Student: The target is a heavy metal transport/detoxification protein from Cyanobacteriota: MALKLNVPTLDNSDAADTIKSVILSSEPDTKIDVDLDSKTITLDGEASEETYKQLIEAAGYNISTK

The starting nanobody, numbered sequentially, is: QVQLQESGGGLVQAGGSLRLSCAASGNVFSTAIRGWYRQAPGKEREFVAGILGNGITNYADSVKGRFTISRDNAKNTVYLQMNSLKPEDTAVYYCAVVQKVPGSKHDVYTYWGQGTQVTVSS

Co-folded model of the target and the binder:
């Protein structure tokens, strides 16, 4: 089941590439889809929502809670 | 368990340089993500620089070209070289380590240092 997160600071493809690199360094089997228009990231993998949020924040990007 | 200790902060003139160090004690995995953050008075903590377990680095736009993150895995230490410092770089600088929780396949935990003050005078 895919997890969809809002990342308001996801402004360009460089940000998307950074977030992908951080997530894949910890969770290499995660499927990642990035939508720059809606500033959302769809994640399909075995890690929890909290784990993915911590990894995105470790990449220097914010997760919207609402 | 991981404990982080920052050092190298202080007062410096604009245009000057400082090198921050963050020594970790405990088991820091080679795959750990290491980063530097900063918080100025009245502002939210913001990302400065990060380095992945595979060595890929990333920087906030405000510091690109001036700051360099690096690490020494043998010493369990991450560094932030800060050049061409500006008054707006004044903040408390925190290091962080994000890594897998021992015994967990997928859980991660973020360890934070206590912070080191950097003050850049004009």
């Amino acid at each position: 089941m895919a997890l969809k997160l809002n990342v308001p600071t996801l402004d360009n493809s460089d940000a998307a590439d950074t977030i992908k690199s951080v997530i894949l360094s910890s969770e290499p089997d995660t499927k990642i889809d990035v939508d720059l228009d809606s500033k959302t990231i769809t994640l399909d993998g075995e890690a929890s929502e909290e784990t993915y949020k911590q990894l995105i924040e470790a990449a220097g990007y914010n997760i919207s809670t609402k | 368990q991981v404990q982080l200790q920052e050092s190298g902060g202080g007062l410096v003139q604009a245009g000057g340089s400082l090198r921050l160090s963050c020594a970790a004690s405990g088991n820091v995995f080679s795959t750990a993500i290491r980063g530097w953050y900063r918080q100025a008075p009245g502002k939210e903590r913001e990302f400065v620089a990060g380095i992945l377990g595979n060595g890929i680095t990333n920087y906030a736009d405000s510091v690109k070209g001036r700051f360099t993150i690096s690490r020494d895995n043998a010493k369990n230490t991450v560094y932030l070289q800060m050049n061409s410092l500006k008054p707006e770089d004044t903040a408390v600088y925190y290091c962080a380590v994000v890594q897998k929780v021992p015994g967990s396949k997928h859980d991660v935990y973020t360890y934070w240092g206590q912070g080191t003050q950097v003050t850049v005078s004009s």

Tutor: Every structure and outcome here is a computed prediction, with no binding measured.

Student: What does swapping the binder's Leu52 to Val and Val108 to Ile do?

Tutor: Predicted binding is about the same. Ile108 adds a contact with target Leu55, but the shorter Val52 loses target Ser21, and binder Tyr37 loses its hydrogen bond to the target's Glu57 backbone. The starting design remains the parent.

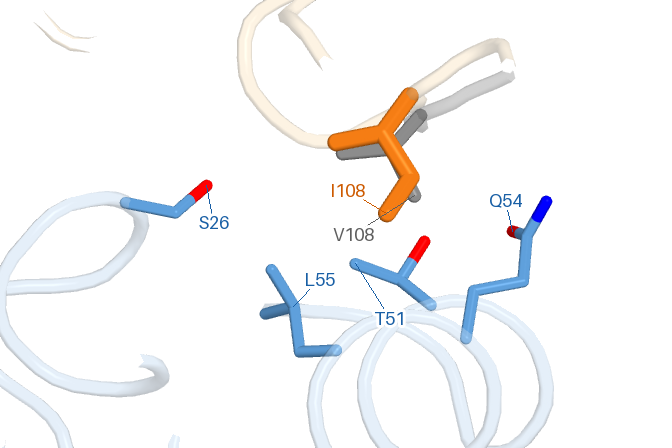
Val108 to Ile, old side chain gray and new orange, with target Thr51, Gln54 and Leu55 in blue. Only one of the repeated predictions is pictured each time, with dashes for its possible hydrogen bonds; the description keeps to bonds found in a majority of the models.

Student: And Ile33 to Glu, Asp107 to Gln and Thr110 to Tyr?

Tutor: Predicted binding is far weaker, with no reliable placement on the target. Ile33 rests against target Ala58 in the parent, so a charge may suit that spot poorly, though any of the swaps could contribute.

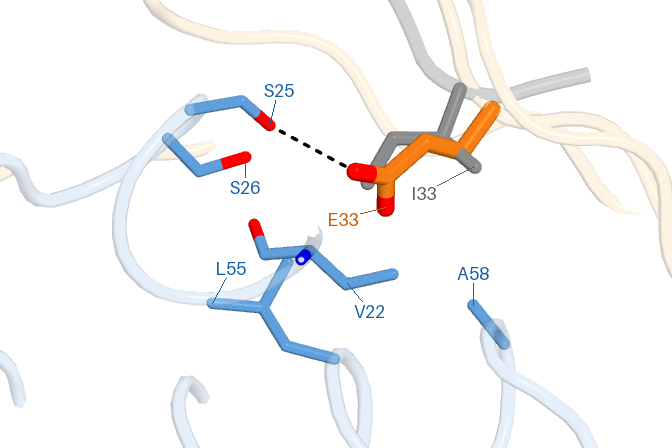
Ile33 to Glu, with target Val22, Leu55 and Ala58.

Student: What about Leu52 to His with Val108 to Phe?

Tutor: This candidate is predicted to bind more weakly, and its position is uncertain. The parent's Leu52 meets target Ser21 and Val22, and its Val108 meets target Thr51 and Gln54. Polarity at 52 or bulk at 108 might be responsible.

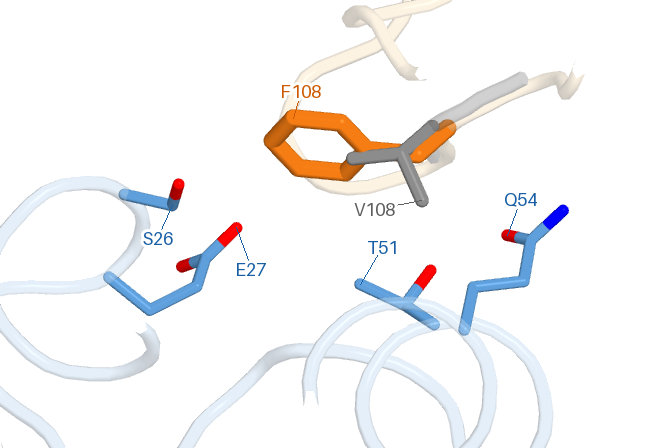
Val108 to Phe, with target Thr51 and Gln54.

Student: Ile33 to Asp, Lys100 to Arg and Thr110 to Ser?

Tutor: They are predicted to impair binding severely, leaving no dependable complex. Arginine keeps the charge that pairs Lys100 with target Glu27, so suspicion falls again on an acid at 33, without proof.

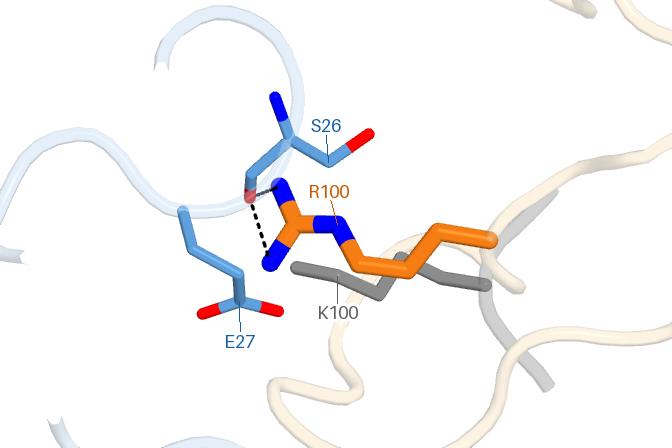
Lys100 to Arg, with target Ser26 and Glu27.

Student: How do Ile56 to Arg and Asn58 to Val fare?

Tutor: Predicted binding hardly changes, so the parent stays. Asn58's packing against target Thr18 and hydrogen bond to the target's Ala59 backbone disappear. Instead, Arg56 bonds to Thr18 and Val58 meets target Tyr61, perhaps an even trade.

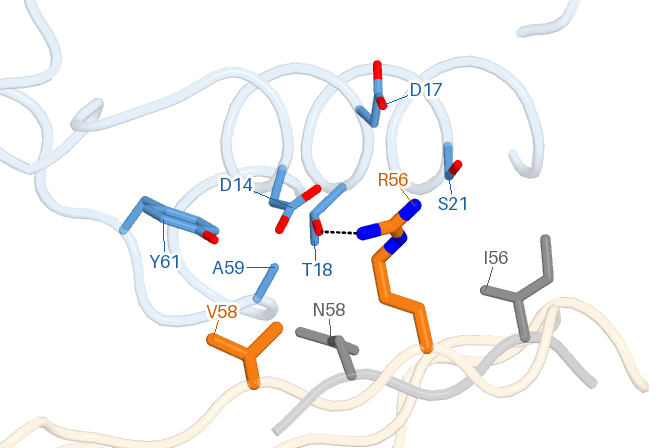
Asn58 to Val and Ile56 to Arg, with target Thr18, Ala59 and Tyr61.

Student: What of Thr31 to Asn, Asp107 to Glu and Tyr109 to Arg?

Tutor: Predicted binding is stronger, and this becomes the parent. Asp107 only grazes the target, whereas glutamate, one carbon longer, hydrogen-bonds to target Ser48 and Thr51. Nearby in the CDR3 loop, the backbones of Val108 and Thr110 gain bonds to target Thr51 and Gln54, respectively. Binder positions 31 and 109 make little or no contact, so Glu107 is the likeliest contributor, though it is not isolated.

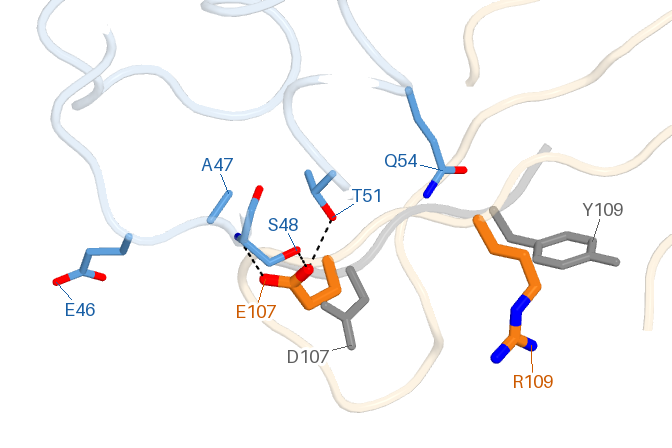
Asp107 to Glu and Tyr109 to Arg, with target Ser48, Thr51 and Gln54.

Student: And Val98 to Tyr with His106 to Gln?

Tutor: The candidate is predicted to bind far more weakly and cannot be placed reliably. Tyrosine may crowd target Leu55 and Ala58, which Val98 just brushes, while replacing His106 risks its hydrogen bonds to target Glu27 and Glu46.

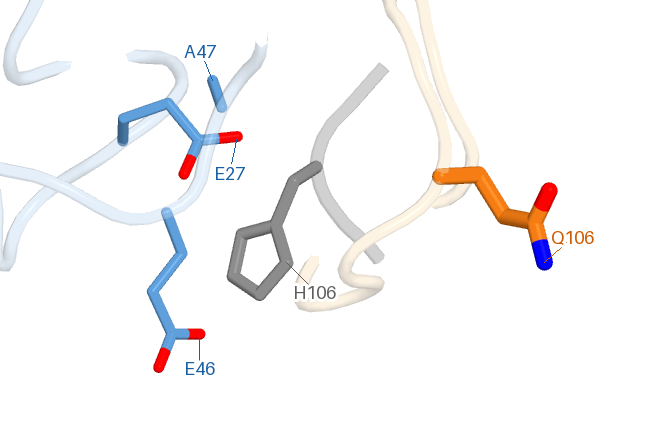
His106 to Gln, overlaid on the parent's pose, with target Glu27, Glu46 and Ala47.

Student: What happens with Ile33 to Leu and Ile56 to Val?

Tutor: Predicted binding is weaker. Leu33 sits more closely against target Val22 and Ala58, and position 56 stays out of contact, but binder Val108 loses its backbone bond to target Thr51. Extra packing in one place may disturb the fit elsewhere.

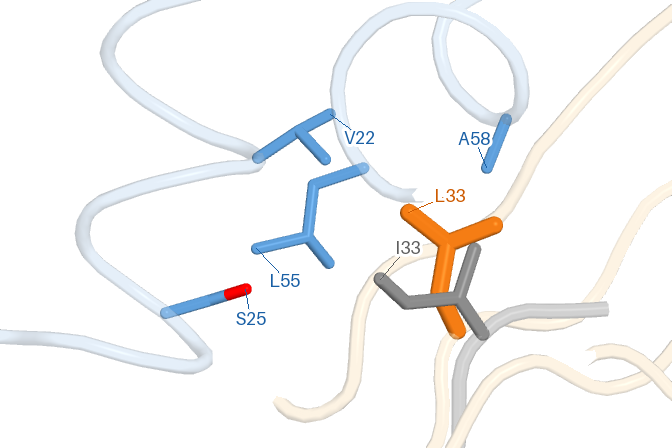
Ile33 to Leu, with target Val22 and Ala58.

Student: Val108 to Met and Thr110 to Arg?

Tutor: These are predicted to impair binding. Met108 loses the packing against target Gln54 and the backbone bond to target Thr51. Arg110 reaches Gln54's backbone but gives up threonine's bonding pattern. Long side chains may fit poorly along this helix.

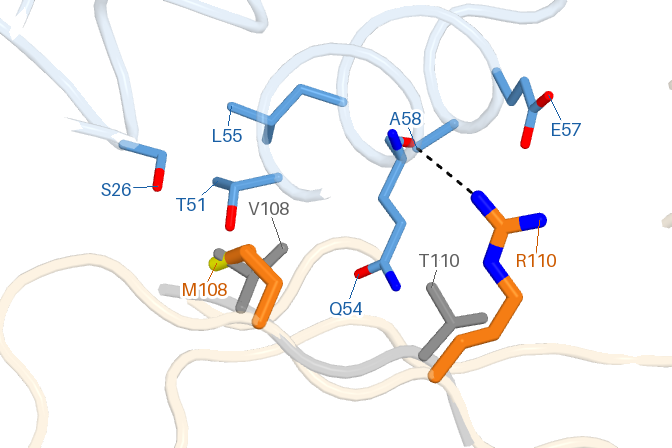
Val108 to Met and Thr110 to Arg, with target Thr51 and Gln54.

Student: How about His106 to Gln with Val108 to Pro?

Tutor: Predicted binding is roughly unchanged, and the parent is kept. The binder shifts, losing its bonds from 106 to target Glu27 and Glu46, while its Asn31 bonds to target Ser25 and Ser26 and its Pro108 reaches target Leu55. His106 thus seems replaceable when other contacts compensate.

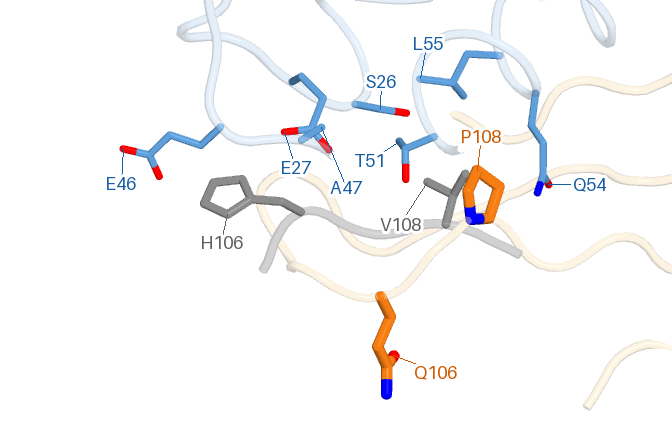
Val108 to Pro and His106 to Gln, with target Glu27, Glu46, Thr51 and Leu55.

Student: And Ile33 to Leu, Asn58 to Gly and His106 to Gly?

Tutor: Predicted binding is much weaker, with no trustworthy arrangement. The glycines remove side chains that meet target Thr18, Glu27 and Glu46, and may loosen their loops. Leu33 could share the blame.

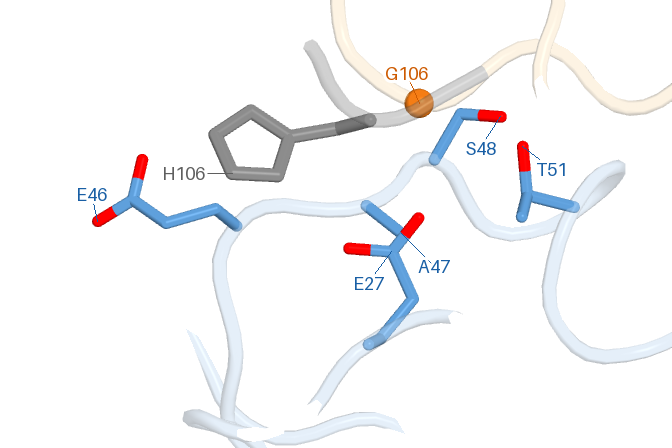
His106 to Gly, with target Glu27, Glu46 and Ala47.

Student: What do Phe29 to Asp and Leu52 to Phe do?

Tutor: They are predicted to improve binding, and both carry forward. The parent's Leu52 lies against target Val22 alone, while phenylalanine spans target Thr18, Val22 and Ala59. Binder Asn58 and Asn54 also gain bonds to target Tyr61 and Ser21, respectively. Since position 29 makes no lasting contact, the ring's broader nonpolar coverage is the likelier cause.

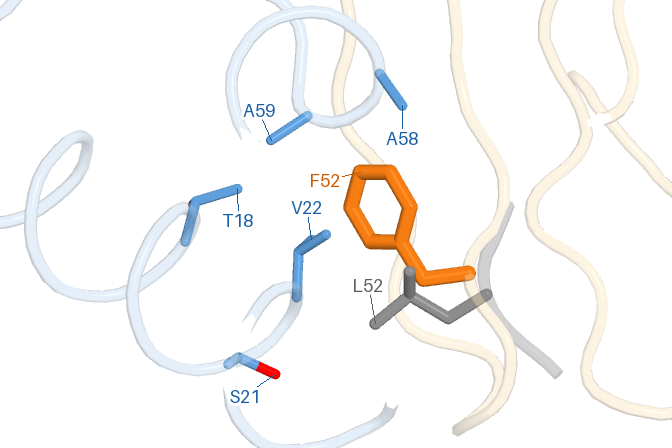
Leu52 to Phe, with target Thr18, Val22 and Ala59.

Student: Arg34 to Lys and Ile56 to Gly?

Tutor: This candidate is predicted to bind more tightly and becomes the parent. The contacts do not explain why: neither new residue steadily touches the target, and binder Asn54 loses its bond to target Ser21.

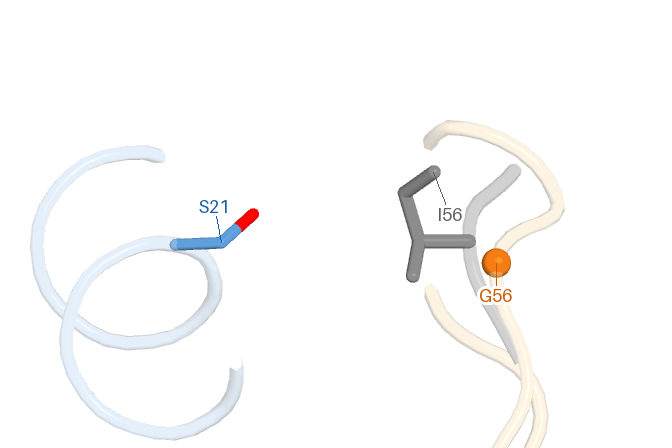
Ile56 to Gly, with target Ser21.

Student: What about Phe52 to Leu, Val108 to Thr and Thr110 to Ser?

Tutor: Predicted binding is far weaker. Leu52 gives up target Thr18 and Ala59, and Ser110 loses the bonds to target Gln54. Thr108 adds hydrogen bonds to target Thr51 and Gln54, apparently too little to compensate.

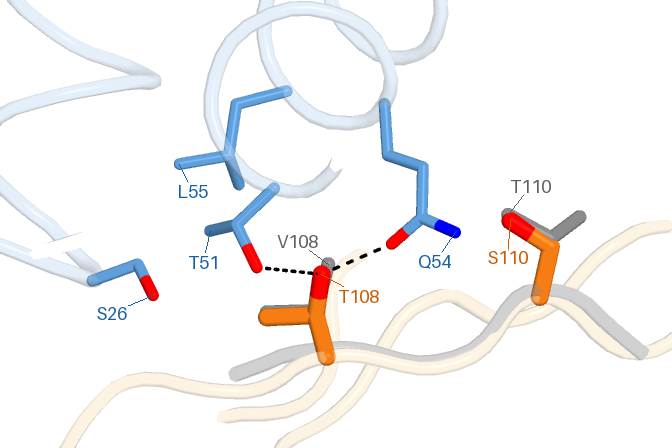
Val108 to Thr and Thr110 to Ser, with target Thr51 and Gln54.

Student: And Ile33 to Val with Glu107 to Ser?

Tutor: The pair is predicted to impair binding. Val33 still meets target Ala58, but serine seems too short to keep glutamate's bonds to target Ser48 and Thr51. Binder Val108 and Thr110 also lose their hydrogen bonds to the target.

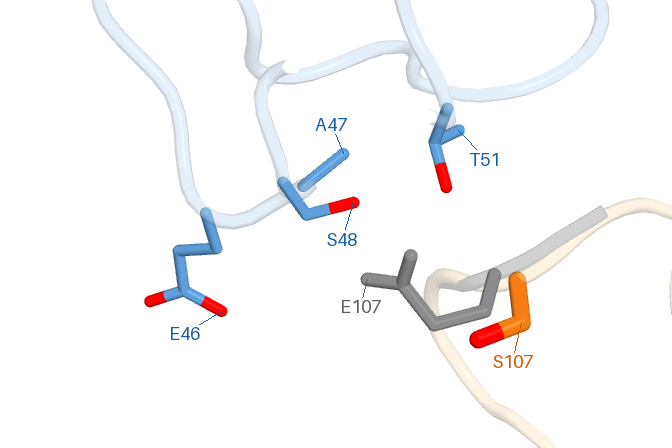
Glu107 to Ser, with target Ser48 and Thr51.

Student: How do Lys105 to Ala, Glu107 to Phe and Arg109 to Leu fare?

Tutor: This candidate is predicted to bind much more weakly. Positions 105 and 109 only skim the target before and after. Phenylalanine's ring cannot replace glutamate's hydrogen bonds, and the backbone bonds from binder Val108 and Thr110 vanish again, suggesting that Glu107 holds this stretch in place.

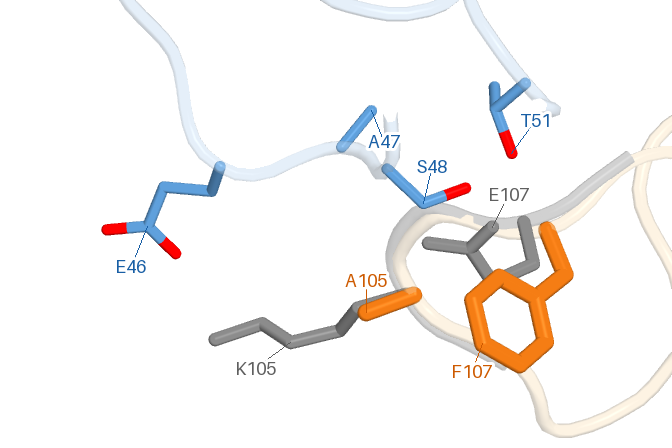
Glu107 to Phe and Lys105 to Ala, with target Glu46, Ser48 and Thr51.

Student: Which design is best overall?

Tutor: The one carrying Phe29 to Asp, Thr31 to Asn, Arg34 to Lys, Leu52 to Phe, Ile56 to Gly, Asp107 to Glu and Tyr109 to Arg. Its interface is modelled confidently, and its predicted binding is far stronger than the starting design's: QVQLQESGGGLVQAGGSLRLSCAASGNVDSNAIKGWYRQAPGKEREFVAGIFGNGGTNYADSVKGRFTISRDNAKNTVYLQMNSLKPEDTAVYYCAVVQKVPGSKHEVRTYWGQGTQVTVSS

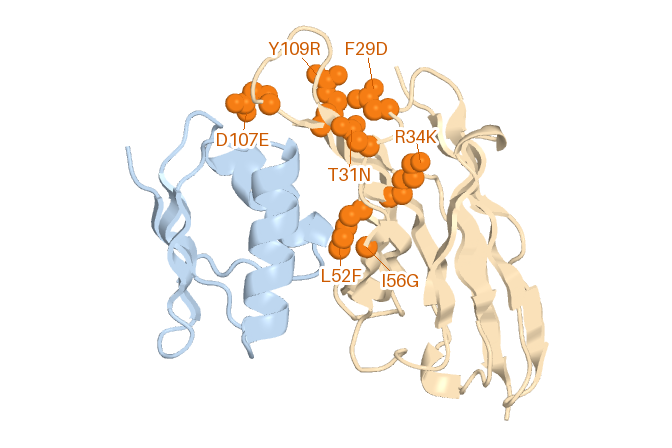
The whole final complex, target pale blue and binder pale orange, with side chains that differ from the start as orange spheres.

Student: So what does this target want from a binder?

Tutor: The predictions favor phenylalanine at 52, covering target Thr18, Val22 and Ala59, and glutamate at 107, long and polar enough to bond to target Ser48 and Thr51. Compact Val108 and Thr110 suit the target helix bearing Thr51 and Gln54.

Around these, the binder's nonpolar Ile33, Val98 and Phe47 cover the target from Ala58 to Gly60, while its Tyr37 and Asn58 bond to the target's backbone. Its Lys100 forms a salt bridge with target Glu27, and its His106 bonds to target Glu27 and Glu46.

The predictions lean against acids at 33, bulky replacements at 98 or 110, methionine or phenylalanine at 108, glycines at 58 and 106, and short or nonpolar side chains at 107. Because the swaps all come in groups, each preference remains an inference.